The surface this antibody Fv covers on RNA 2',3'-cyclic phosphodiesterase is made of strands rich in lysine and arginine, bordered by loops carrying asparagines and a tyrosine. Structures and outcomes here are all computed rather than measured, with each effect reflecting how a predicted interface is rated.

Target: MVRLFTCIWLPENQIKELEELKKELKATGIIGKFVERENLHVTICFLGEVKEGDISEVKMELDEILSETCEFHVKLEDLKLIPNENYIRVVGVKAKSVDLENLISILGKGLKVKFHKKPKLTLCRVKNVTNRTELNDFIKRNRNVKIGSFHVNKISLVKSTLTKGGPIYETIHEKVLKENEGK

Starting design: VH: QVQLQESGPGLVKPSETLSLTCTVSGGSSSGGLYLDGWIRQPPGKGLEWIGSIFNGTQTDYNPSLKSRVTISVDTSKNQFSLKMNSMTAADTAVYYCAREELSDYDDSDDDESPPFDYWGQGTLVTVSS VL: QSALTQPPSVSGAPGQRVAISCTGSSAYINDYTYVHWYQQLPRTAPKLLIYGNSNRPSGVPDRFSGSQSGTSASLVITGLQPEDEADYFCQSGGNSDFPMVFGTGTKVTVL

Computed backbone of the complex, before any changes:
């Protein structure tokens, strides 16, 4: 059994901006699992535990479902606090794109797997808030943060291996999306 | 395998404080993240969320009850507790504790309002003089 | 006064289909929210039946299905069985402006 999910990897410019935001979040003193630089992504859907013998079929289904899906843009902006500001389990950034929301629905329904309609990028999975005032100040400063827009031309199938140091993500397949006609 | 059991008094006098404890047993891992909640149900009526505590550290309460509710955790006993001040007859209900186990390494459980998959059997608390 | 309104009761004969609605404002039910459903057998605790609008936990029969459209969610029971006689509650909310809330509840009666 291997744990799989689909996602979008980010360009270097957006990673640099997100790393600065993550540093600012770390400075608040919260205790949690910060997503490593190399692991920053926007999740599409969750396949869970998949038999190794089924991986080839998953790759074919992913390619078929997305065969007519065109390239699109995603805008990363505004803090996302899950579930709300009263208690914070996840600190992330909203991923805004109607095309991405549609793709998530098409792929999640097509593969018959779990997905969330509100895409986001996770910065930190919070365990404990040691200084609520510092966290609140961070939220106030960054509520409307602008990370920027980026172009998406491929969707990645990723294997997740959990280690003591956190998850190791390995891209095992990529679907290249169709070029836009009005490019 | 996770099992929850409420304990505490079945009878509380008006104006007194209710104190309930939920003991959690079973399960295969203590390394996960947990949302622990209290929900009540007046006889013959629907369910009302009282409040929740995330991973023993952050609380969220029903705004209508917030001024008189406290949820806390004792990790050494694998327990979480509800205290509710100033009890009245309107607080007579079955009180349930509940738990949801959440991922600490991926986005799969990032629902804004997660469900509760594990429930205690409930304990009736009657407020009467 | 509940933010999530359900019909008080529905009934059907064994083998029939029944549907239970859960209707809320756009703040509680929309294309970006998730609705969960619980079954409560007489004198027992609620049991999670459907989560995330349409997902069944392990052990829940496929004759139970859920869906969401607009400001309404629906639980459908096909092939109604005598053991399905219970109260059913939807759940949503929990965003920054709106607390976690359960629906008003629906009693399913098997004739």
């Amino acid at each position: 059994m291997v744990r799989l999910f689909t996602c979008i990897w980010l360009p270097e410019n957006q990673i640099k901006e997100l790393e600065e935001l993550k540093k600012e979040l770390k400075a608040t003193g919260i205790i949690g699992k910060f997503v490593e630089r190399e692991n920053l992504h926007v999740t599409i859907c969750f396949l869970g535990e998949v038999k190794e013998g089924d991986i080839s079929e998953v790759k074919m289904e992913l390619d078929e479902i997305l065969s007519e899906t065109c390239e699109f843009h995603v805008k990363l902006e505004d803090l996302k606090l899950i579930p709300n500001e009263n208690y914070i389990r996840v600190v992330g950034v909203k991923a805004k794109s109607v095309d991405l929301e549609n793709l998530i629905s098409i792929l999640g329904k097509g593969l018959k797997v779990k997905f969330h309609k509100k895409p986001k990028l996770t910065l930190c999975r919070v365990k404990n808030v040691t200084n609520r005032t510092e966290l609140n100040d961070f939220i106030k400063r960054n509520r409307n943060v602008k990370i920027g827009s980026f172009h998406v031309n491929k969707i990645s199938l990723v294997k997740s291996t959990l280690t003591k140091g956190g998850p190791i993500y390995e891209t095992i397949h990529e679907k290249v999306l169709k070029e836009n006609e009005g490019k | 395998q996770v099992q929850l059991q409420e304990s505490g008094p079945g009878l509380v006098k008006p104006s007194e404080t209710l104190s309930l404890t939920c003991t959690v047993s079973g399960g295969s891992s203590s390394g996960g993240l947990y949302l622990d909640g209290w929900i009540r149900q007046p006889p013959g009526k629907g369910l009302e969320w009282i409040g929740s505590i995330f991973n023993g550290t952050q609380t969220d309460y029903n705004p209508s009850l917030k001024s008189r509710v406290t949820i806390s955790v004792d990790t050494s006993k694998n327990q979480f507790s509800l205290k509710m001040n100033s009890m009245t007859a309107a607080d007579t209900a079955v009180y349930y504790c509940a738990r949801e186990e959440l991922s600490d390494y991926d986005d799969s459980d990032d629902d804004e309002s997660p469900p509760f998959d594990y429930w205690g059997q409930g304990t009736l608390v009657t407020v009467s003089s | 006064q509940s933010a999530l309104t359900q019909p008080p009761s529905v009934s059907g004969a064994p083998g029939q289909r029944v549907a239970i609605s859960c209707t809320g404002s756009s703040a509680y039910i929309n294309d970006y929210t998730y609705v969960h459903w619980y079954q409560q057998l007489p004198r027992t605790a609620p049991k999670l039946l459907i989560y995330g609008n349409s997902n069944r936990p392990s052990g829940v029969p496929d004759r139970f299905s859920g869906s969401q459209s607009g400001t309404s969610a629906s639980l459908v029971i096909t092939g109604l069985q005598p053991e399905d006689e219970a109260d059913y509650f939807c759940q949503s909310g929990g965003n920054s402006d709106f607390p976690m809330v359960f629906g008003t509840g629906t009693k399913v009666t098997v004739l």

The prefixes H: and L: mark the binder's heavy and light chains, and unprefixed residues belong to the target. Numbering is sequential along each chain. Every mutant is compared with its parent, the best design so far.

## Mutant 1: H:S108R and H:E112Y

Q: What do H:S108R and H:E112Y do together in CDR-H3?

A: Predicted affinity decreases. Arginine still lies against F46 but loses the backbone hydrogen bonds that serine made with K114 and H116. Tyrosine gives up glutamate's salt bridges to K80 and K118 and only grazes R89. A less negative loop may suit this basic surface poorly, though either substitution could be responsible.

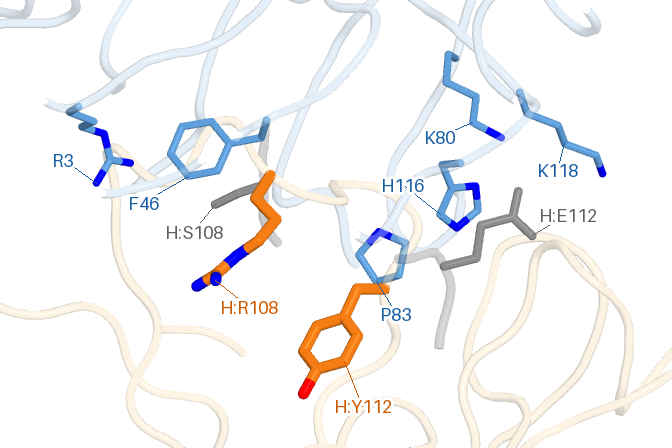
H:S108R and H:E112Y near F46, K80, H116 and K118, with old side chains gray, new ones orange and target residues blue. The close-ups each come from a single predicted structure, whose polar contacts are dashed; some don't hold up in repeat predictions, and the text doesn't count them.

## Mutant 2: H:D106E and H:D111G

Q: How does the same loop respond to H:D106E with H:D111G?

A: The pair is computed to be unfavorable. Glutamate keeps a backbone hydrogen bond to R125 but loses the salt bridge to R3. Glycine drops the hydrogen bonds to R89 and H116, merely brushing I82. Both sites shed polar contacts, so their effects cannot be separated.

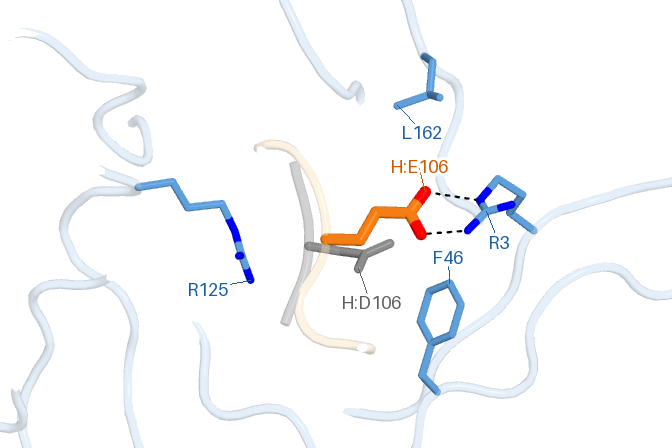
H:D106E with R3, F46, R125 and L162.

## Mutant 3: H:D107E and L:D31S

Q: What happens when H:D107E in CDR-H3 accompanies L:D31S in CDR-L1?

A: Predicted affinity increases, and this mutant becomes the parent. Like aspartate, H:E107 hydrogen-bonds to T43 and T122, rests on F46, pairs with K120 and makes a backbone hydrogen bond with H116, but the R125 salt bridge disappears. L:S31 skims K117 just as its predecessor does. These contacts do not explain the gain, and neither substitution can be credited alone.

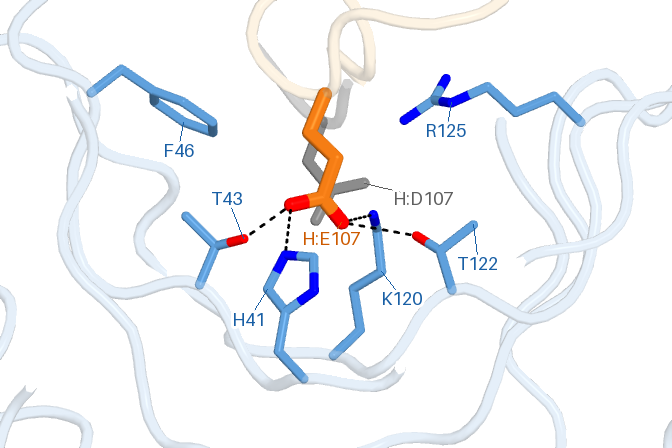
H:D107E among H41, T43, F46, K120, T122 and R125.

## Mutant 4: L:N55F

Q: What does L:N55F do in CDR-L2?

A: Predicted affinity is about the same, so the parent stays. Phenylalanine lies against K114, which asparagine hardly reaches. Elsewhere, L:Y34 gains a hydrogen bond to the F115 backbone, while H:D104 loses its packing with K127. The exchange brings no evident net benefit.

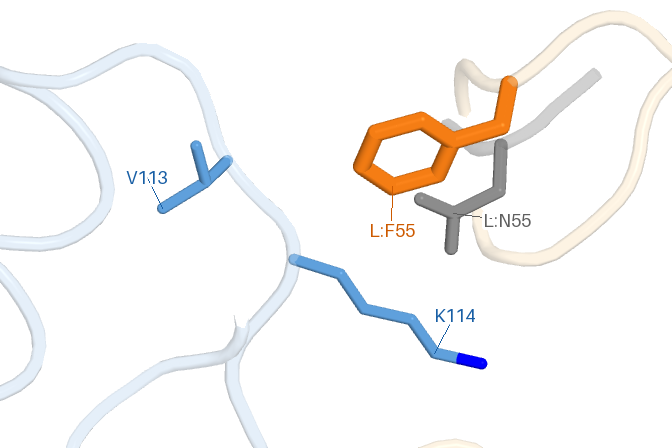
L:N55F beside V113 and K114.

## Mutant 5: H:P114V

Q: Does replacing a CDR-H3 proline through H:P114V matter?

A: The substitution is computed to be neutral and is not kept. Proline only grazes P83, Y87 and R89, and valine likewise grazes the last two. Neither small nonpolar side chain seems to contribute much directly.

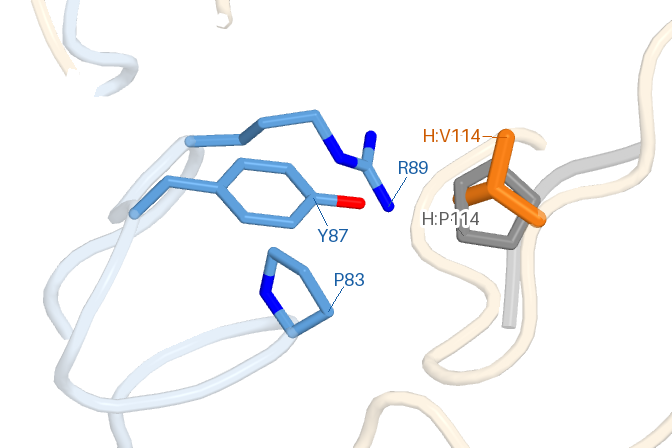
H:P114V near P83, Y87 and R89.

## Mutant 6: H:L102F

Q: What follows from H:L102F, early in CDR-H3?

A: The change is computed to be favorable and joins the parent. Both leucine and phenylalanine sit against R89, so no new partner is gained. A flat aromatic ring may fit arginine better, perhaps through a cation–π attraction, although the contacts do not establish this.

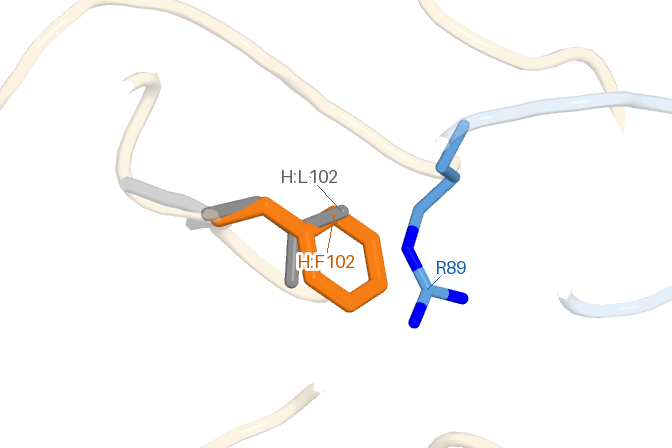
H:L102F next to R89.

## Mutant 7: H:D104L

Q: What if H:D104L turns a CDR-H3 acid into a hydrophobic residue?

A: Predicted affinity holds steady, and aspartate stays. Its salt bridges to K33 and K127 give way to leucine packing against K33 and R125. Nearby, H:Y105 gains contact with K33 and G166, while H:E107 loses its hydrogen bond to T122. The added packing may offset the polar losses.

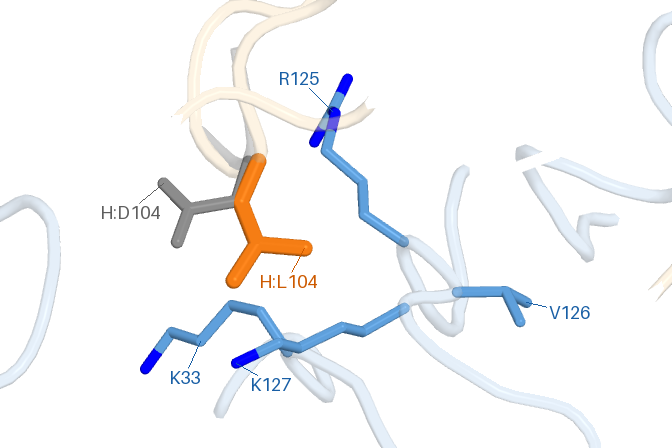
H:D104L with K33, R125, V126 and K127.

## Mutant 8: L:S96G

Q: How does L:S96G in CDR-L3 fare?

A: There is no appreciable change in predicted affinity, and the parent is retained. Glycine loses serine's packing against N84 but preserves the hydrogen bond to P83. That bond joins two backbones, which may be why the side chain is dispensable.

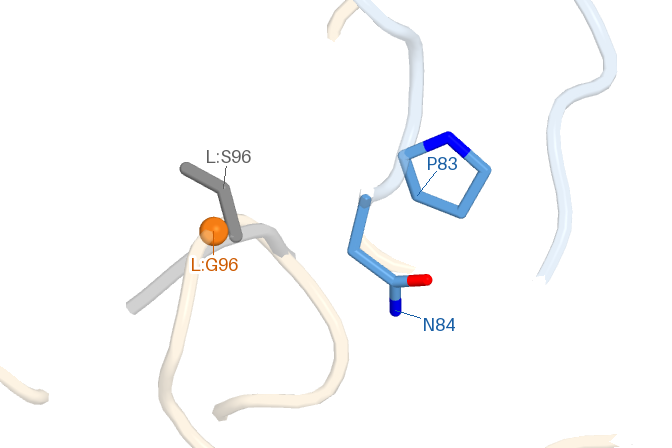
L:S96G beside P83 and N84.

## Mutant 9: H:P114W

Q: What does a large ring, H:P114W, do late in CDR-H3?

A: Predicted affinity decreases. Where this parent's proline only brushes Y87, tryptophan presses against R89. H:E107 also gains a salt bridge to R125 and loses its hydrogen bond to T122. That bond is lost in neutral mutant 7 too, so the cost may instead come from accommodating the bulky ring.

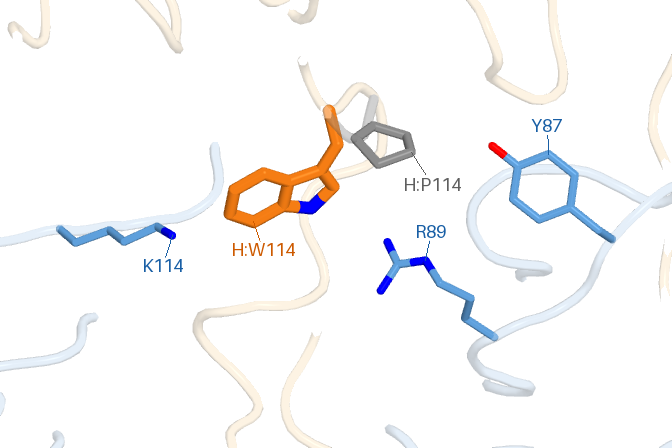
H:P114W with Y87, R89 and K114.

## Mutant 10: H:L35F

Q: What is the effect of H:L35F in CDR-H1?

A: It is computed to be strongly unfavorable. Both side chains rest against Y87, and H:F54 even gains contact with I88, so lost contacts do not account for the result. The space beside Y87 may fit a branched leucine much better than a rigid ring.

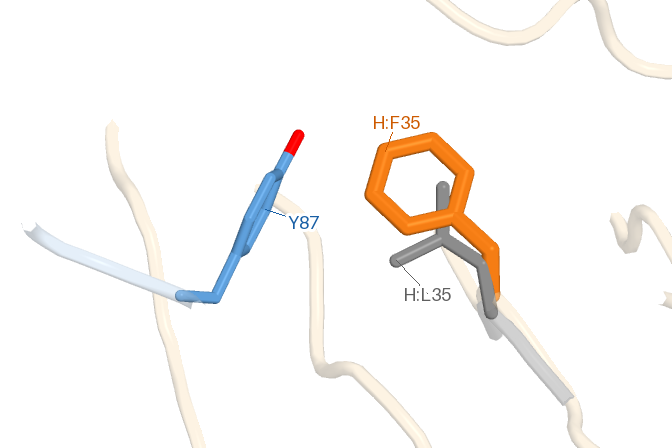
H:L35F next to Y87.

## Mutant 11: H:F54L

Q: How does H:F54L play out in CDR-H2?

A: Predicted affinity decreases sharply. Leucine retains phenylalanine's partners, Y87 and R89, and adds I88. The nature of the contact probably matters here, since an aliphatic side chain cannot offer tyrosine and arginine the same broad aromatic face.

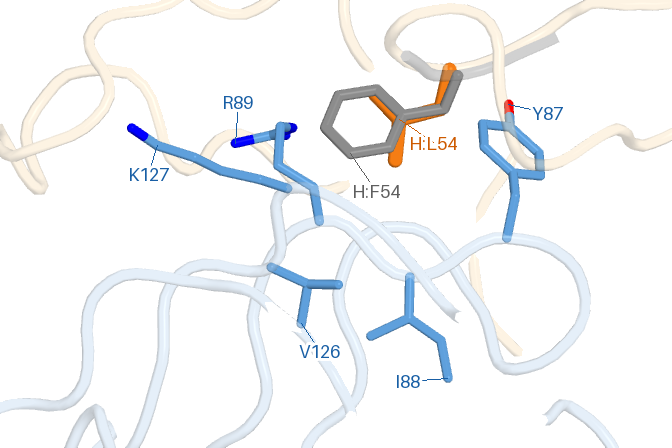
H:F54L among Y87, I88, R89, V126 and K127.

## Mutant 12: H:F54I and H:D109Q

Q: What about H:F54I combined with H:D109Q in CDR-H3?

A: The result is a large decrease in predicted affinity. Isoleucine still meets Y87 and R89, while glutamine loses the backbone hydrogen bond to R89 and only skims H116. Hydrogen bonds from H:E107 to T122 and L:Y32 to E101 also vanish. Losing the ring is a plausible cause given mutant 11, but H:D109Q may contribute.

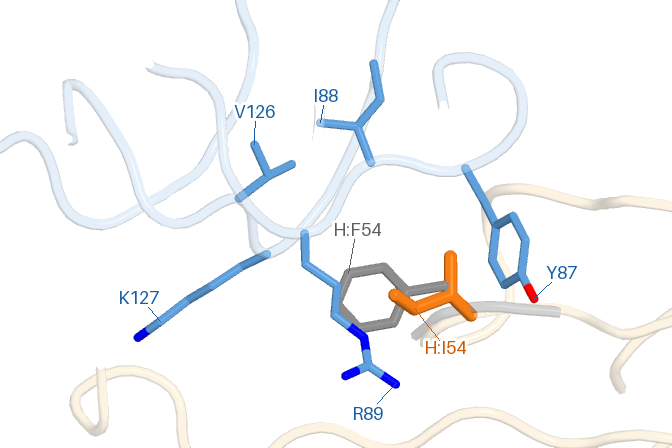
H:F54I with Y87, I88, R89, V126 and K127.

## Mutant 13: H:P114Q

Q: What does the polar substitution H:P114Q do in CDR-H3?

A: Predicted affinity is essentially unchanged, and proline stays. Glutamine turns a glancing contact with Y87 into packing against P83 and Y87, and the backbones of H:S103 and H:D104 gain hydrogen bonds to R125. However, H:D110 loses its K120 salt bridge and H:E107 its T122 hydrogen bond. Gains and losses may cancel.

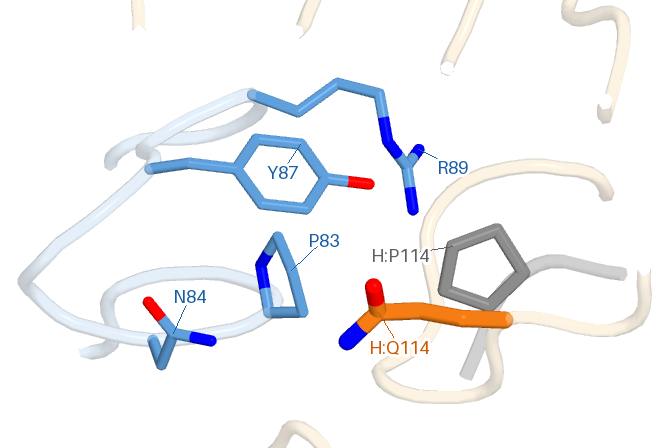
H:P114Q near P83, N84, Y87 and R89.

## Mutant 14: H:P114A and L:G94L

Q: How does H:P114A fare alongside L:G94L in CDR-L3?

A: Together they are computed to be highly unfavorable. Alanine has no lasting target contact, and leucine loses glycine's backbone hydrogen bond to N84. Hydrogen bonds from CDR-L1 to K117 and E101 disappear, as does the H:D104 salt bridge to K33. Because valine and glutamine can replace H:P114, L:G94L is the likelier cause, though it is not tested alone.

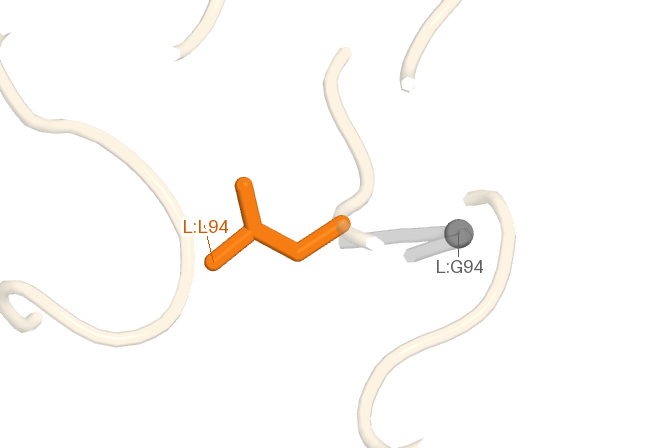
L:G94L, with no target residue near enough to draw.

## Mutant 15: H:E107N and H:S108D

Q: What if H:E107N and H:S108D move a negative charge one step along CDR-H3?

A: Predicted affinity decreases. Asparagine exchanges glutamate's network with T43, F46, H116, K120 and T122 for a hydrogen bond to R125. Aspartate stays against F46 but loses the backbone hydrogen bonds to K114 and H116. Net charge is unchanged, which suggests that placement matters, though both substitutions may share the cost.

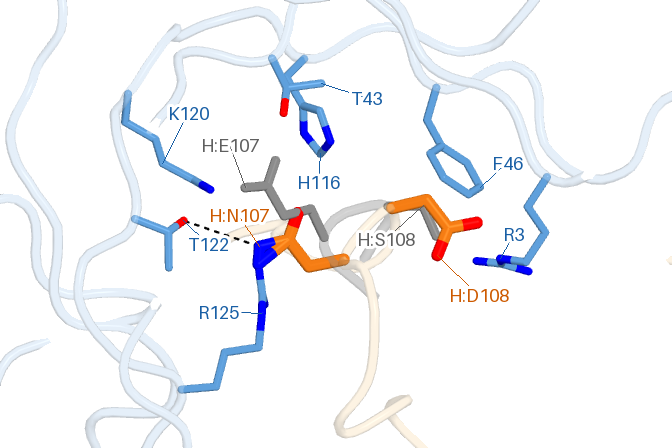
H:E107N and H:S108D among T43, F46, H116, K120, T122 and R125.

## Mutant 16: H:D60E

Q: What comes of lengthening a CDR-H2 acid with H:D60E?

A: The substitution is computed to be unfavorable. Glutamate repeats aspartate's hydrogen bonds to N84 and N86 and its packing with N86 and Y87. Elsewhere, L:S96 loses its backbone bond to P83, while L:Q68 gains a hydrogen bond to K117. The extra methylene may shift how the binder sits on this loop.

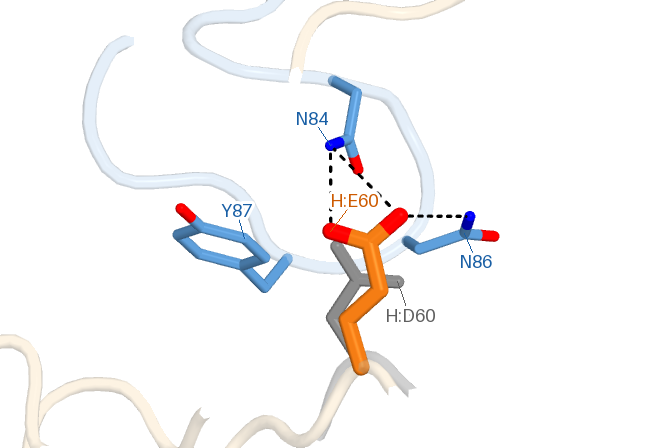
H:D60E beside N84, N86 and Y87.

## Mutant 17: L:G94R

Q: How does CDR-L3 respond to L:G94R?

A: It brings a decrease in predicted affinity. Arginine finds no stable partner, glycine's backbone hydrogen bond to N84 is lost, and L:S96 lets go of P83. As with leucine, a large side chain here probably keeps the backbone from settling against the target.

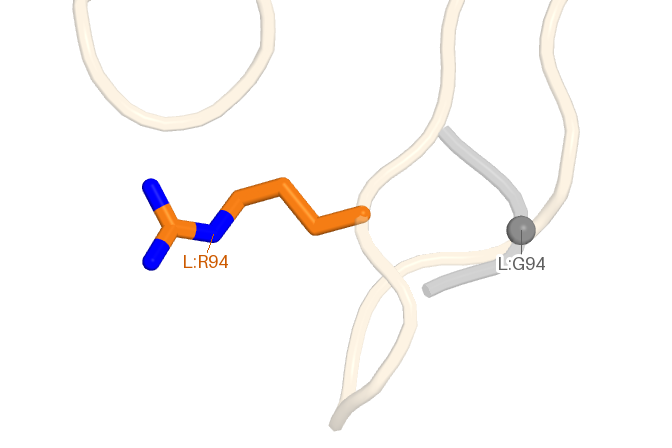
L:G94R, with the old binder laid onto the new pose and no target residue near enough to draw.

## What the predictions favor

The best design is mutant 6, which carries H:L102F, H:D107E and L:D31S. Its predicted affinity is far higher than that of the starting design, and its interface is modelled with moderate confidence.

Final design: VH: QVQLQESGPGLVKPSETLSLTCTVSGGSSSGGLYLDGWIRQPPGKGLEWIGSIFNGTQTDYNPSLKSRVTISVDTSKNQFSLKMNSMTAADTAVYYCAREEFSDYDESDDDESPPFDYWGQGTLVTVSS VL: QSALTQPPSVSGAPGQRVAISCTGSSAYINSYTYVHWYQQLPRTAPKLLIYGNSNRPSGVPDRFSGSQSGTSASLVITGLQPEDEADYFCQSGGNSDFPMVFGTGTKVTVL

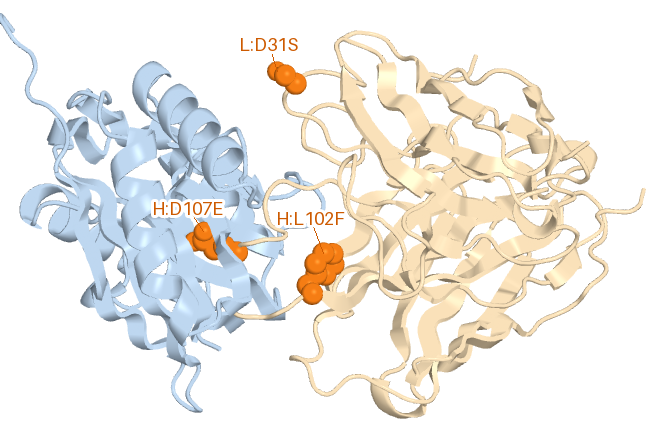
The final complex, with the target pale blue, the binder pale orange and side chains that differ from the start as orange spheres.

Around Y87 and R89, the predictions favor specific shapes: aromatic rings at H:F54 and H:F102, but leucine at H:L35. Beside N84, they favor the short acid H:D60 and the glycine L:G94, whose backbone makes the contact.

Over the basic strands, they favor an acidic CDR-H3, with H:E107 reaching T43, T122 and K120, next to H:D106 and a small H:S108. The evidence for these positions, and for L:S31, comes only from paired substitutions. H:D104, L:N55 and L:S96 each tolerate the replacement tried, and H:P114 accepts valine or glutamine.

The predictions argue against removing the H:F54 ring, enlarging H:L35 or L:G94, lengthening H:D60, putting tryptophan at H:P114, or disrupting the polar network at the center of CDR-H3.